The binder, an antibody Fv, covers a patch of the energy transducer TonB from Gluconobacter made up of one helix face, a short strand and the loops around them.

Target sequence: MKYPKNLLLRQVQDRVSLACQVDPTGHAHGCHITDGRYMEFNQTALVFVEHAIFNPALQNGHPVKDDHYTLHINFRVK

Starting heavy and light chains: VH: QVQLVQSGAEVKKPGSSVKVSCKASGGNFSTSSISWVRQAPGQGLEWMGSIIPLLERANYAQKFQGRVTITADESTSTAYMELSSLRSEDTAVYYCARTYRNRFTHWGQGTLVTVSS VL: DIQMTQSPSSVSASVGDRVTITCRASQGVILMLNWYQQKPGKAPKLLIYAASKLQSGVPSRFSGSGSGTDFTLTISSLQPEDFATYYCQQFYRGFTFGQGTKVEIK

Modelled complex:
Amino acid sequence: MKYPKNLLLRQVQDRVSLACQVDPTGHAHGCHITDGRYMEFNQTALVFVEHAIFNPALQNGHPVKDDHYTLHINFRVK
Amino acid sequence: QVQLVQSGAEVKKPGSSVKVSCKASGGNFSTSSISWVRQAPGQGLEWMGSIIPLLERANYAQKFQGRVTITADESTSTAYMELSSLRSEDTAVYYCARTYRNRFTHWGQGTLVTVSS
Amino acid sequence: DIQMTQSPSSVSASVGDRVTITCRASQGVILMLNWYQQKPGKAPKLLIYAASKLQSGVPSRFSGSGSGTDFTLTISSLQPEDFATYYCQQFYRGFTFGQGTKVEIK
């Protein structure tokens, strides 16, 4: 995942936290930032999650909606 | 009103490379996913790879890893697919498509690439 | 890679017939499967997404069902404009299309 250039040059790191709904097809909806210090990291994380596929929650072997899916994305300078 | 317009047909010799362009209009190019899918004459559809321009990260089908390069230019809203070391079996129509939630919702008109010896 | 196998390879049917096409994945894909229609000389058109959801603007005679490894596309009453080749496509890991099913009108 691309590191925003100006933040890479400054060697800035962060952990972005998001809350989403994951539908039975594995797609995230209604994602919002719950913790994140930099707009550039937050935008990158939101775009990444929007295109990602997740394993949906299962109830009795059937995929169901998960209204309270939380996740974290780390931006680290190696 | 998403539209994808591809570059014109090409005739190439074996061992050469081809670079096909895909200019997008409508929607948000930088945050969308643009995919490349090819179809040999009389054959089925084959996904080659995808890019999300903002992330500058391409994802490739294993079959094409090492031969295909997918790039994007945000300033011109144009995606590119370059296929190297061309062989006769690479003769196909090459499509770009916008991917929305892992479905190919909008397609370019296709670009015929003919590889002849 | 996840292989997608369609049956039959082709079918001849009359206007008004019910046509059923199947798609089998080499491993489970949950509901992560789409269906496309392609007419000669044209780009594919999305019909069904997520196994059973009808894309906007697609006639209701098209329906999809299934989960896991076995999926079905049904055309309840075949129309002359439904002459085309149909492809399934999984999105569980990368993208893989089935080899296609050609529907011919008698």
């Amino acid at each position: 995942m691309k590191y925003p250039k100006n933040l890479l040059l400054r060697q800035v790191q962060d952990r972005v936290s998001l809350a989403c709904q994951v539908d039975p097809t594995g797609h995230a909806h209604g994602c919002h930032i719950t913790d994140g210090r930099y707009m550039e990291f937050n935008q990158t994380a939101l775009v990444f999650v929007e295109h990602a596929i997740f394993n949906p929650a299962l109830q009795n072997g059937h995929p169901v909606k998960d209204d309270h899916y939380t996740l974290h994305i780390n931006f680290r300078v190696k | 009103q998403v539209q994808l317009v591809q570059s014109g047909a090409e005739v190439k010799k074996p061992g050469s490379s081809v670079k096909v362009s895909c200019k997008a209009s409508g929607g948000n190019f930088s945050t969308s996913s643009i995919s490349w899918v090819r179809q040999a004459p009389g054959q089925g559809l084959e996904w080659m790879g995808s890019i999300i321009p903002l992330l500058e990260r391409a994802n490739y089908a294993q079959k094409f890893q090492g031969r295909v390069t997918i790039t994007a230019d945000e300033s011109t809203s144009t995606a590119y697919m370059e296929l190297s070391s061309l062989r006769s079996e690479d003769t196909a129509v090459y499509y770009c498509a916008r991917t929305y939630r892992n479905r190919f919702t909008h397609w370019g008109q296709g670009t015929l690439v003919t590889v002849s010896s | 890679d996840i292989q997608m196998t369609q049956s039959p390879s082709s079918v001849s049917a009359s206007v008004g017939d019910r046509v059923t096409i199947t798609c089998r994945a080499s491993q489970g894909v949950i509901l992560m499967l789409n269906w496309y229609q392609q007419k000669p000389g044209k780009a594919p058109k999305l019909l069904i997404y997520a196994a059973s959801k009808l894309q906007s603007g697609v006639p209701s005679r098209f329906s999809g069902s299934g989960s896991g490894t076995d999926f079905t596309l049904t055309i309840s009453s075949l129309q002359p404009e439904d002459f085309a080749t149909y492809y399934c496509q999984q999105f569980y890991r990368g993208f893989t299309f089935g080899q296609g099913t050609k529907v011919e009108i008698k």

Numbering is sequential along each chain. All structures and binding changes here come from computation, and none was checked by experiment. Each mutant is made from the best design so far, the parent, and its edits are kept only if it is predicted to be better.

What does heavy-chain N102Y do?

Prediction: It is computed to be unfavorable. In CDR-H3, heavy-chain Asn102 hydrogen-bonds to the target's His27. The mutant cannot be placed reliably, and a bulky ring may not fit where the small amide sits.

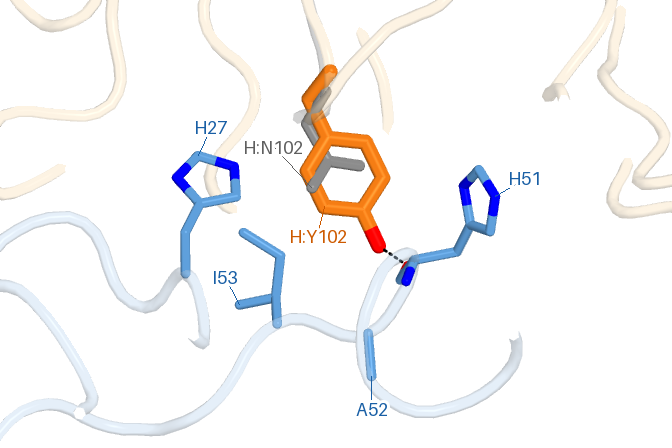
Heavy-chain N102Y by target His27 and His51, with the old side chain gray, the new one orange and target residues blue. Each close-up shows one of several predicted models, with close polar atoms joined by dashes; the text goes by what most predictions agree on, which may be fewer bonds.

How does heavy-chain L54I/R101K fare?

Prediction: The mutant is predicted to bind more weakly. Heavy-chain Leu54 rests against target Gln43 and Val47, while Arg101 lies along target His27 and His29 and hydrogen-bonds to His27 and the Ala28 backbone. Lysine keeps the charge but lacks the flat guanidinium group. The mutant's pose is uncertain, and either edit could be responsible.

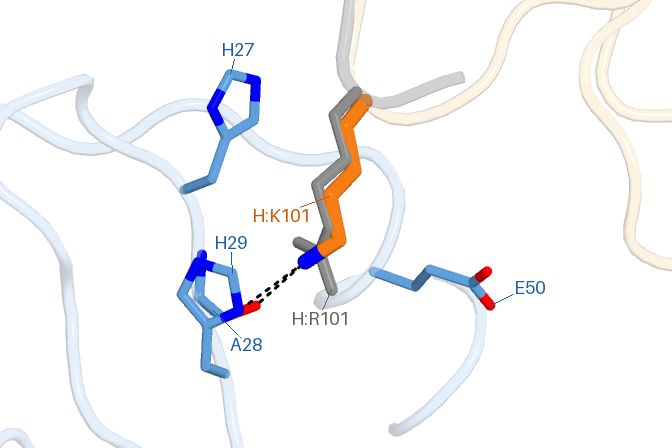
Heavy-chain R101K by target His27, Ala28 and His29.

What follows from heavy-chain S32V/R101T?

Prediction: The pair is predicted to destabilize the complex, and no dependable pose emerges. Heavy-chain Ser32 only grazes target His51. Threonine probably cannot match Arg101's reach along the target strand, though valine may contribute to the loss.

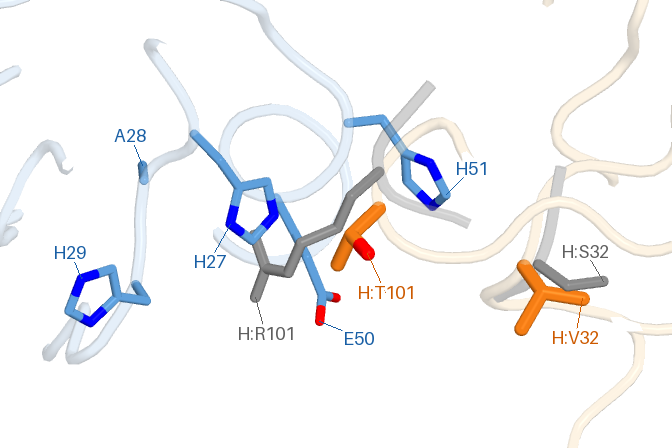
Heavy-chain S32V/R101T by target His27, His29 and His51.

What about light-chain F91R/Y92F?

Prediction: This mutant is computed to be unfavorable. In CDR-L3, light-chain Phe91 sits against target His27 and Ile53, while Tyr92 skims Ile53 and Asn55. Putting a charge in place of the Phe91 ring is the likelier problem, but the edits are not separated and the new pose is unresolved.

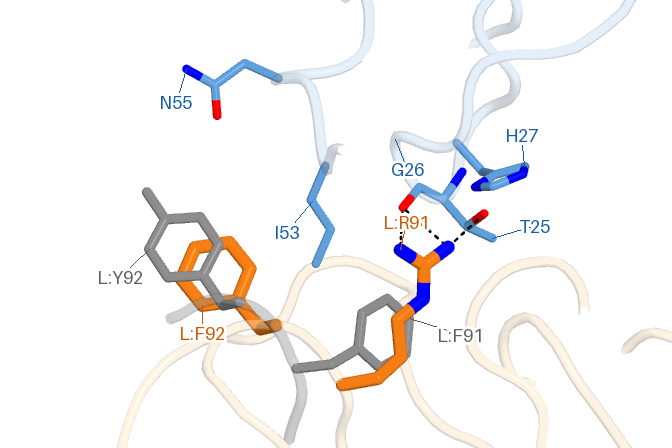
Light-chain F91R/Y92F by target His27, Ile53 and Asn55.

How does heavy-chain I52E affect binding?

Prediction: Weaker binding is predicted. Heavy-chain Ile52, in CDR-H2, gives target His51 a nonpolar surface to lean on. Glutamate's contacts cannot be assigned, but shielding a carboxylate from water here would plausibly be costly.

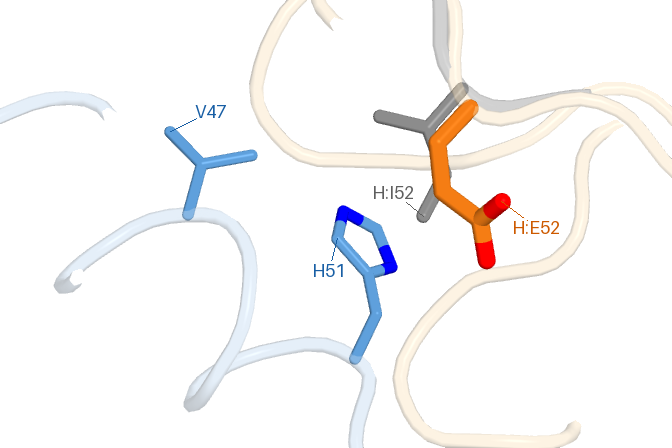
Heavy-chain I52E, laid onto the parent's pose, by target Val47 and His51.

What does light-chain F91Y change?

Prediction: It is computed to be about neutral, so the parent stays. Tyrosine preserves the contacts with target His27 and Ile53 and adds a hydrogen bond to the Thr25 backbone. That bond may only repay the cost of taking the hydroxyl out of water.

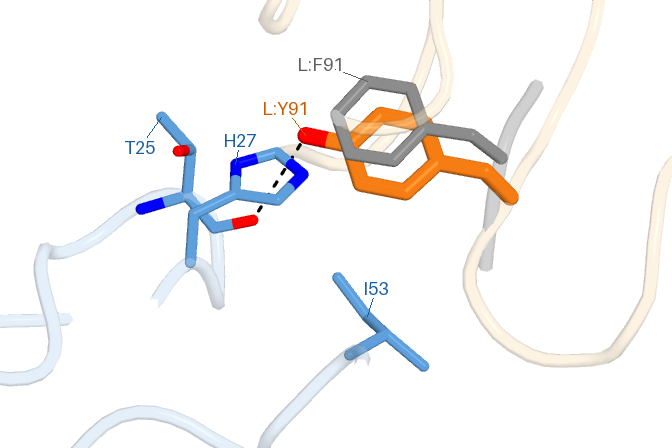
Light-chain F91Y by target Thr25, His27 and Ile53.

What is the effect of heavy-chain S32N/R101K?

Prediction: The complex is predicted to be destabilized, with its geometry in doubt. Lysine may again fail to reproduce arginine's contacts with the target strand, but the larger asparagine beside target His51 could also matter.

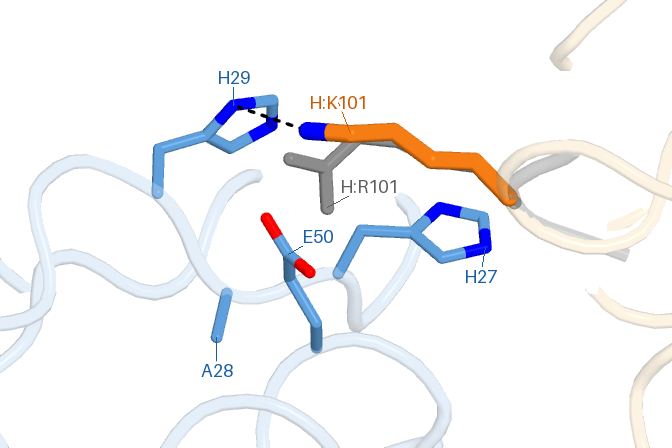
Heavy-chain R101K by target His27, Ala28 and Glu50.

How does heavy-chain L55I with light-chain I30L compare?

Prediction: The mutant is predicted to bind more tightly and becomes the parent. Heavy-chain Leu55 met target Val47 and Phe48. Isoleucine also reaches Met1 and Thr44, and its backbone hydrogen-bonds to that of Lys2. Light-chain Leu30 keeps the contacts with target Pro56 and Pro63.

Elsewhere, heavy-chain Ser33 and Arg57 gain target His51 and Phe48, respectively, and light-chain Met32 gains Pro56. Heavy-chain Leu54 loses Val47 and light-chain Leu31 loses Pro63. A closer overall fit may explain the gain, which cannot be assigned to one edit.

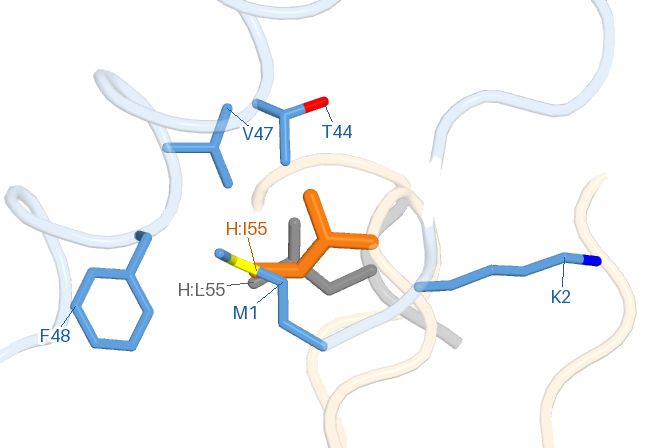
Heavy-chain L55I by target Met1, Lys2, Thr44, Val47 and Phe48.

What happens with heavy-chain S32H?

Prediction: It is computed to be strongly unfavorable, and the binder has no well-defined placement. Serine's faint contact with target His51 does not explain so large a loss. An imidazole might crowd the helix or distort CDR-H1.

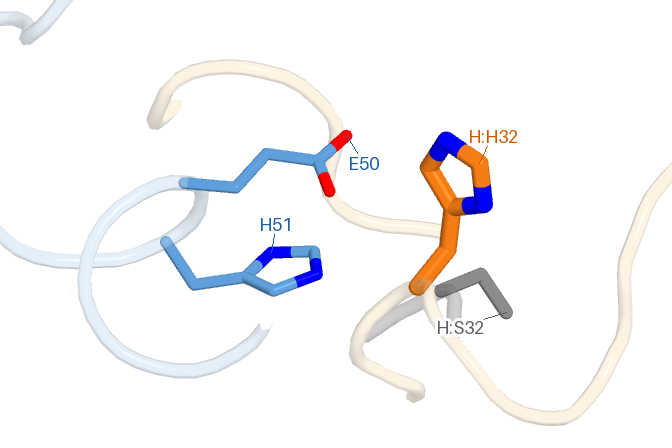
Heavy-chain S32H, laid onto the parent's pose, by target Glu50 and His51.

And heavy-chain R57G with light-chain F91L?

Prediction: Much weaker binding is predicted. The edits remove the heavy-chain side chain that lies against target Phe48 and the light-chain ring that meets His27 and Ile53. Both could cost packing, but the mutant's model is too uncertain to tell.

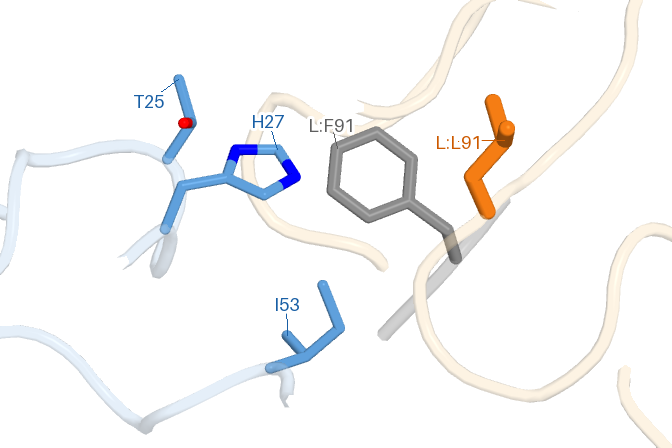
Light-chain F91L by target Thr25, His27 and Ile53.

What comes of heavy-chain R101G with light-chain L30Y?

Prediction: Together they are predicted to destabilize the complex greatly, leaving no trustworthy pose. Glycine offers the target strand no side chain, and tyrosine may be too large beside target Pro56 and Pro63.

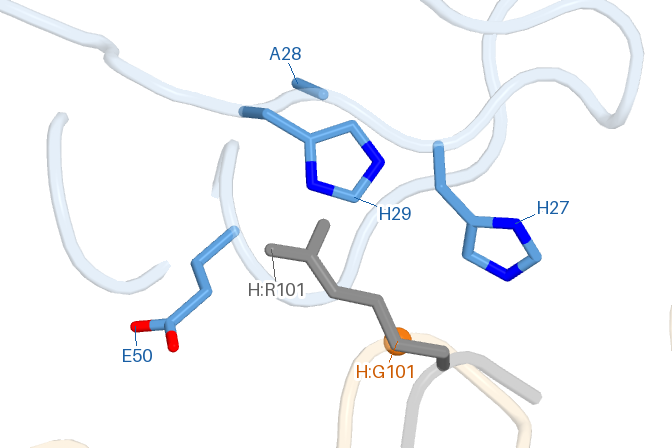
Heavy-chain R101G by target His27, Ala28 and His29.

How does heavy-chain I55G with light-chain Y92H fare?

Prediction: Binding is predicted to be essentially unchanged, and the parent is retained. Glycine gives up isoleucine's contacts and only brushes target Lys2, Tyr3 and Phe48, while light-chain His92 stays as peripheral as tyrosine. Neighbors may compensate: heavy-chain Ile52 reaches target Phe48, Leu54 regains Val47, and Arg57 moves from Phe48 to Lys2.

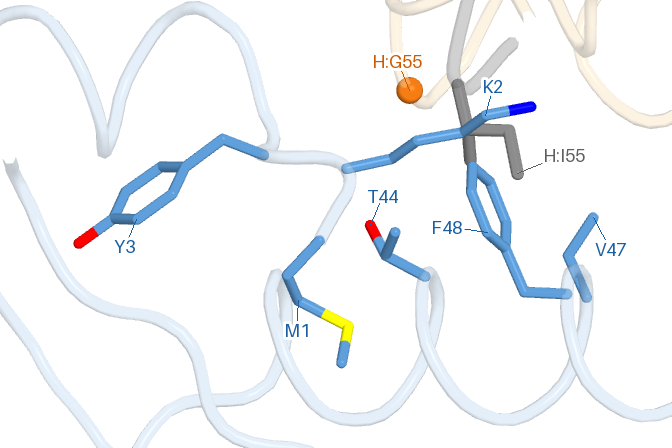
Heavy-chain I55G by target Lys2, Tyr3 and Phe48.

What does heavy-chain L54Y with light-chain M32N do?

Prediction: The combination is computed to be unfavorable. The binder shifts, and heavy-chain Tyr54 meets target Pro24 instead of Gln43. Light-chain Asn32 trades methionine's contacts with target Thr25, Ile53 and Pro56 for a hydrogen bond to Gln43. Heavy-chain contacts with target Met1, Val47 and His51 are also lost, suggesting a poorer fit.

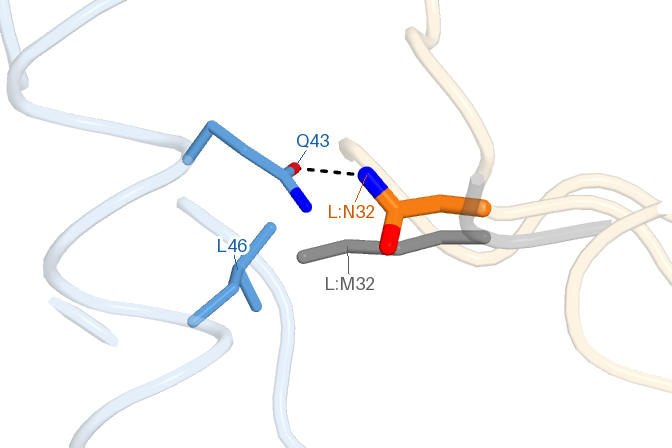
Light-chain M32N by target Gln43 and Leu46, with the parent laid onto the new pose.

What is the result of heavy-chain R57L?

Prediction: This edit is predicted to stabilize the complex and is carried forward. Both side chains contact target Phe48. Leucine probably suits that ring by covering it without bringing a positive charge near target Lys2.

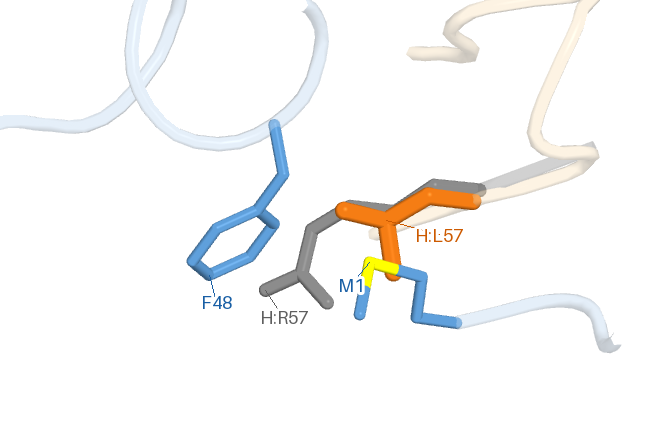
Heavy-chain R57L by target Met1 and Phe48.

What about heavy-chain T31V with light-chain F91L?

Prediction: The mutant is predicted to bind far more weakly. Heavy-chain Val31 keeps the backbone hydrogen bond to target His51 and adds contact with Val47. Light-chain Leu91, however, loses target His27 and hardly reaches Ile53, and Met32 loses Pro56. Both F91L mutants fare very poorly, pointing to the missing ring, although F91L is never tested alone.

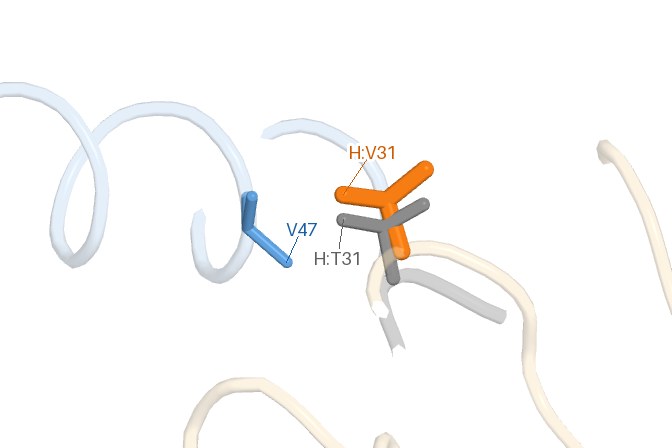
Heavy-chain T31V by target Val47.

How does heavy-chain N102S/R103K affect the complex?

Prediction: The pair is computed to be favorable and gives the new parent. Heavy-chain Ser102 keeps the hydrogen bond to target His27, and neither residue at 103 makes lasting target contact. Heavy-chain Arg101 now lies against and hydrogen-bonds to target His29. Light-chain Phe91 gains target Thr25 as Ala50 loses it, and Met32 loses Ile53 and Pro56. The smaller serine may let CDR-H3 settle against the strand, but lysine's share is unknown.

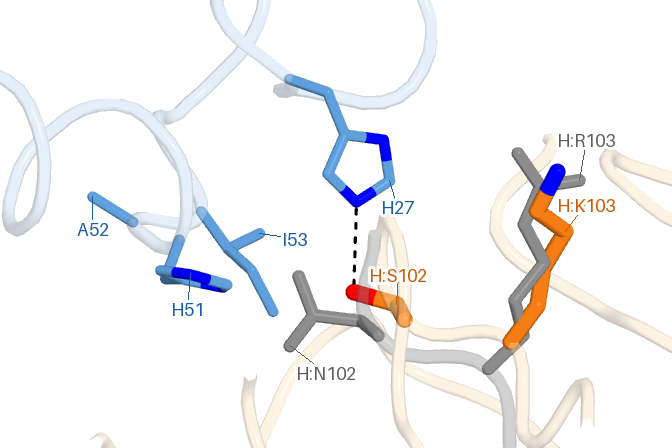
Heavy-chain N102S/R103K by target His27, His51 and Ile53.

What does heavy-chain S32A/R101I do?

Prediction: It is predicted to bind more weakly. Heavy-chain Ala32 grazes target His51 as serine did. Ile101 still touches target His27 but loses His29 and all of arginine's hydrogen bonds, the probable cause of the decline.

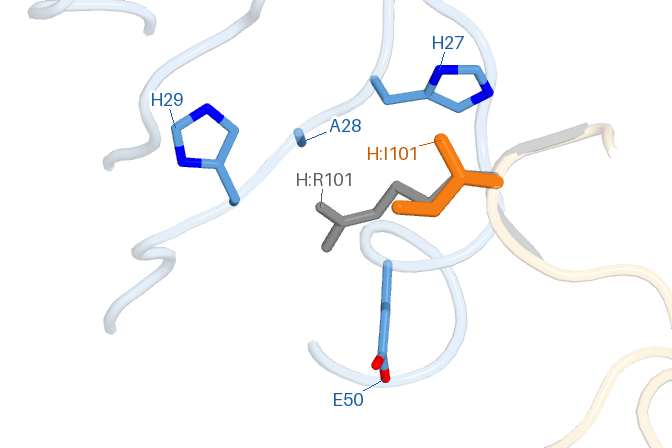
Heavy-chain R101I by target His27, Ala28 and His29.

The best design carries heavy-chain L55I/R57L/N102S/R103K and light-chain I30L. It is predicted to bind far more tightly than the start, with a confidently modelled interface.

Final sequences: VH: QVQLVQSGAEVKKPGSSVKVSCKASGGNFSTSSISWVRQAPGQGLEWMGSIIPLIELANYAQKFQGRVTITADESTSTAYMELSSLRSEDTAVYYCARTYRSKFTHWGQGTLVTVSS VL: DIQMTQSPSSVSASVGDRVTITCRASQGVLLMLNWYQQKPGKAPKLLIYAASKLQSGVPSRFSGSGSGTDFTLTISSLQPEDFATYYCQQFYRGFTFGQGTKVEIK

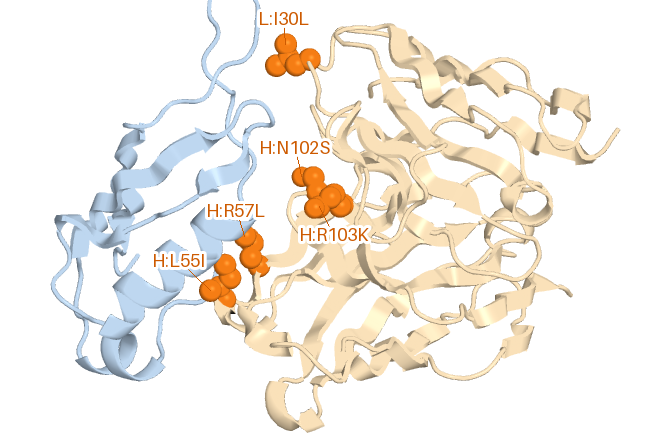
The final complex, with the target pale blue, the binder pale orange and the changed side chains as orange spheres.

Along the target's His27–His29 strand, the predictions favor heavy-chain Arg101 for its reach and hydrogen bonding. Every mutant replacing it fares worse, though each carries a second edit. Beside it, position 102 suits a small polar partner for target His27.

Around target Met1, Val47, Phe48 and His51, they favor aliphatic side chains at heavy-chain 52, 54, 55 and 57, although 55 can tolerate glycine. Heavy-chain Thr31 hydrogen-bonds to target His51 through its backbone, and Glu56 forms a salt bridge with target Lys2.

On the light chain, they favor an aromatic ring at 91 against target Thr25 and His27, with nonpolar residues at 30 to 32 facing Thr25, Pro56, Leu58 and Pro63. The changes to avoid are bulky rings at heavy-chain 32 or 102, a negative charge at heavy-chain 52, and probably any loss of the heavy-chain 101 guanidinium or the light-chain 91 ring.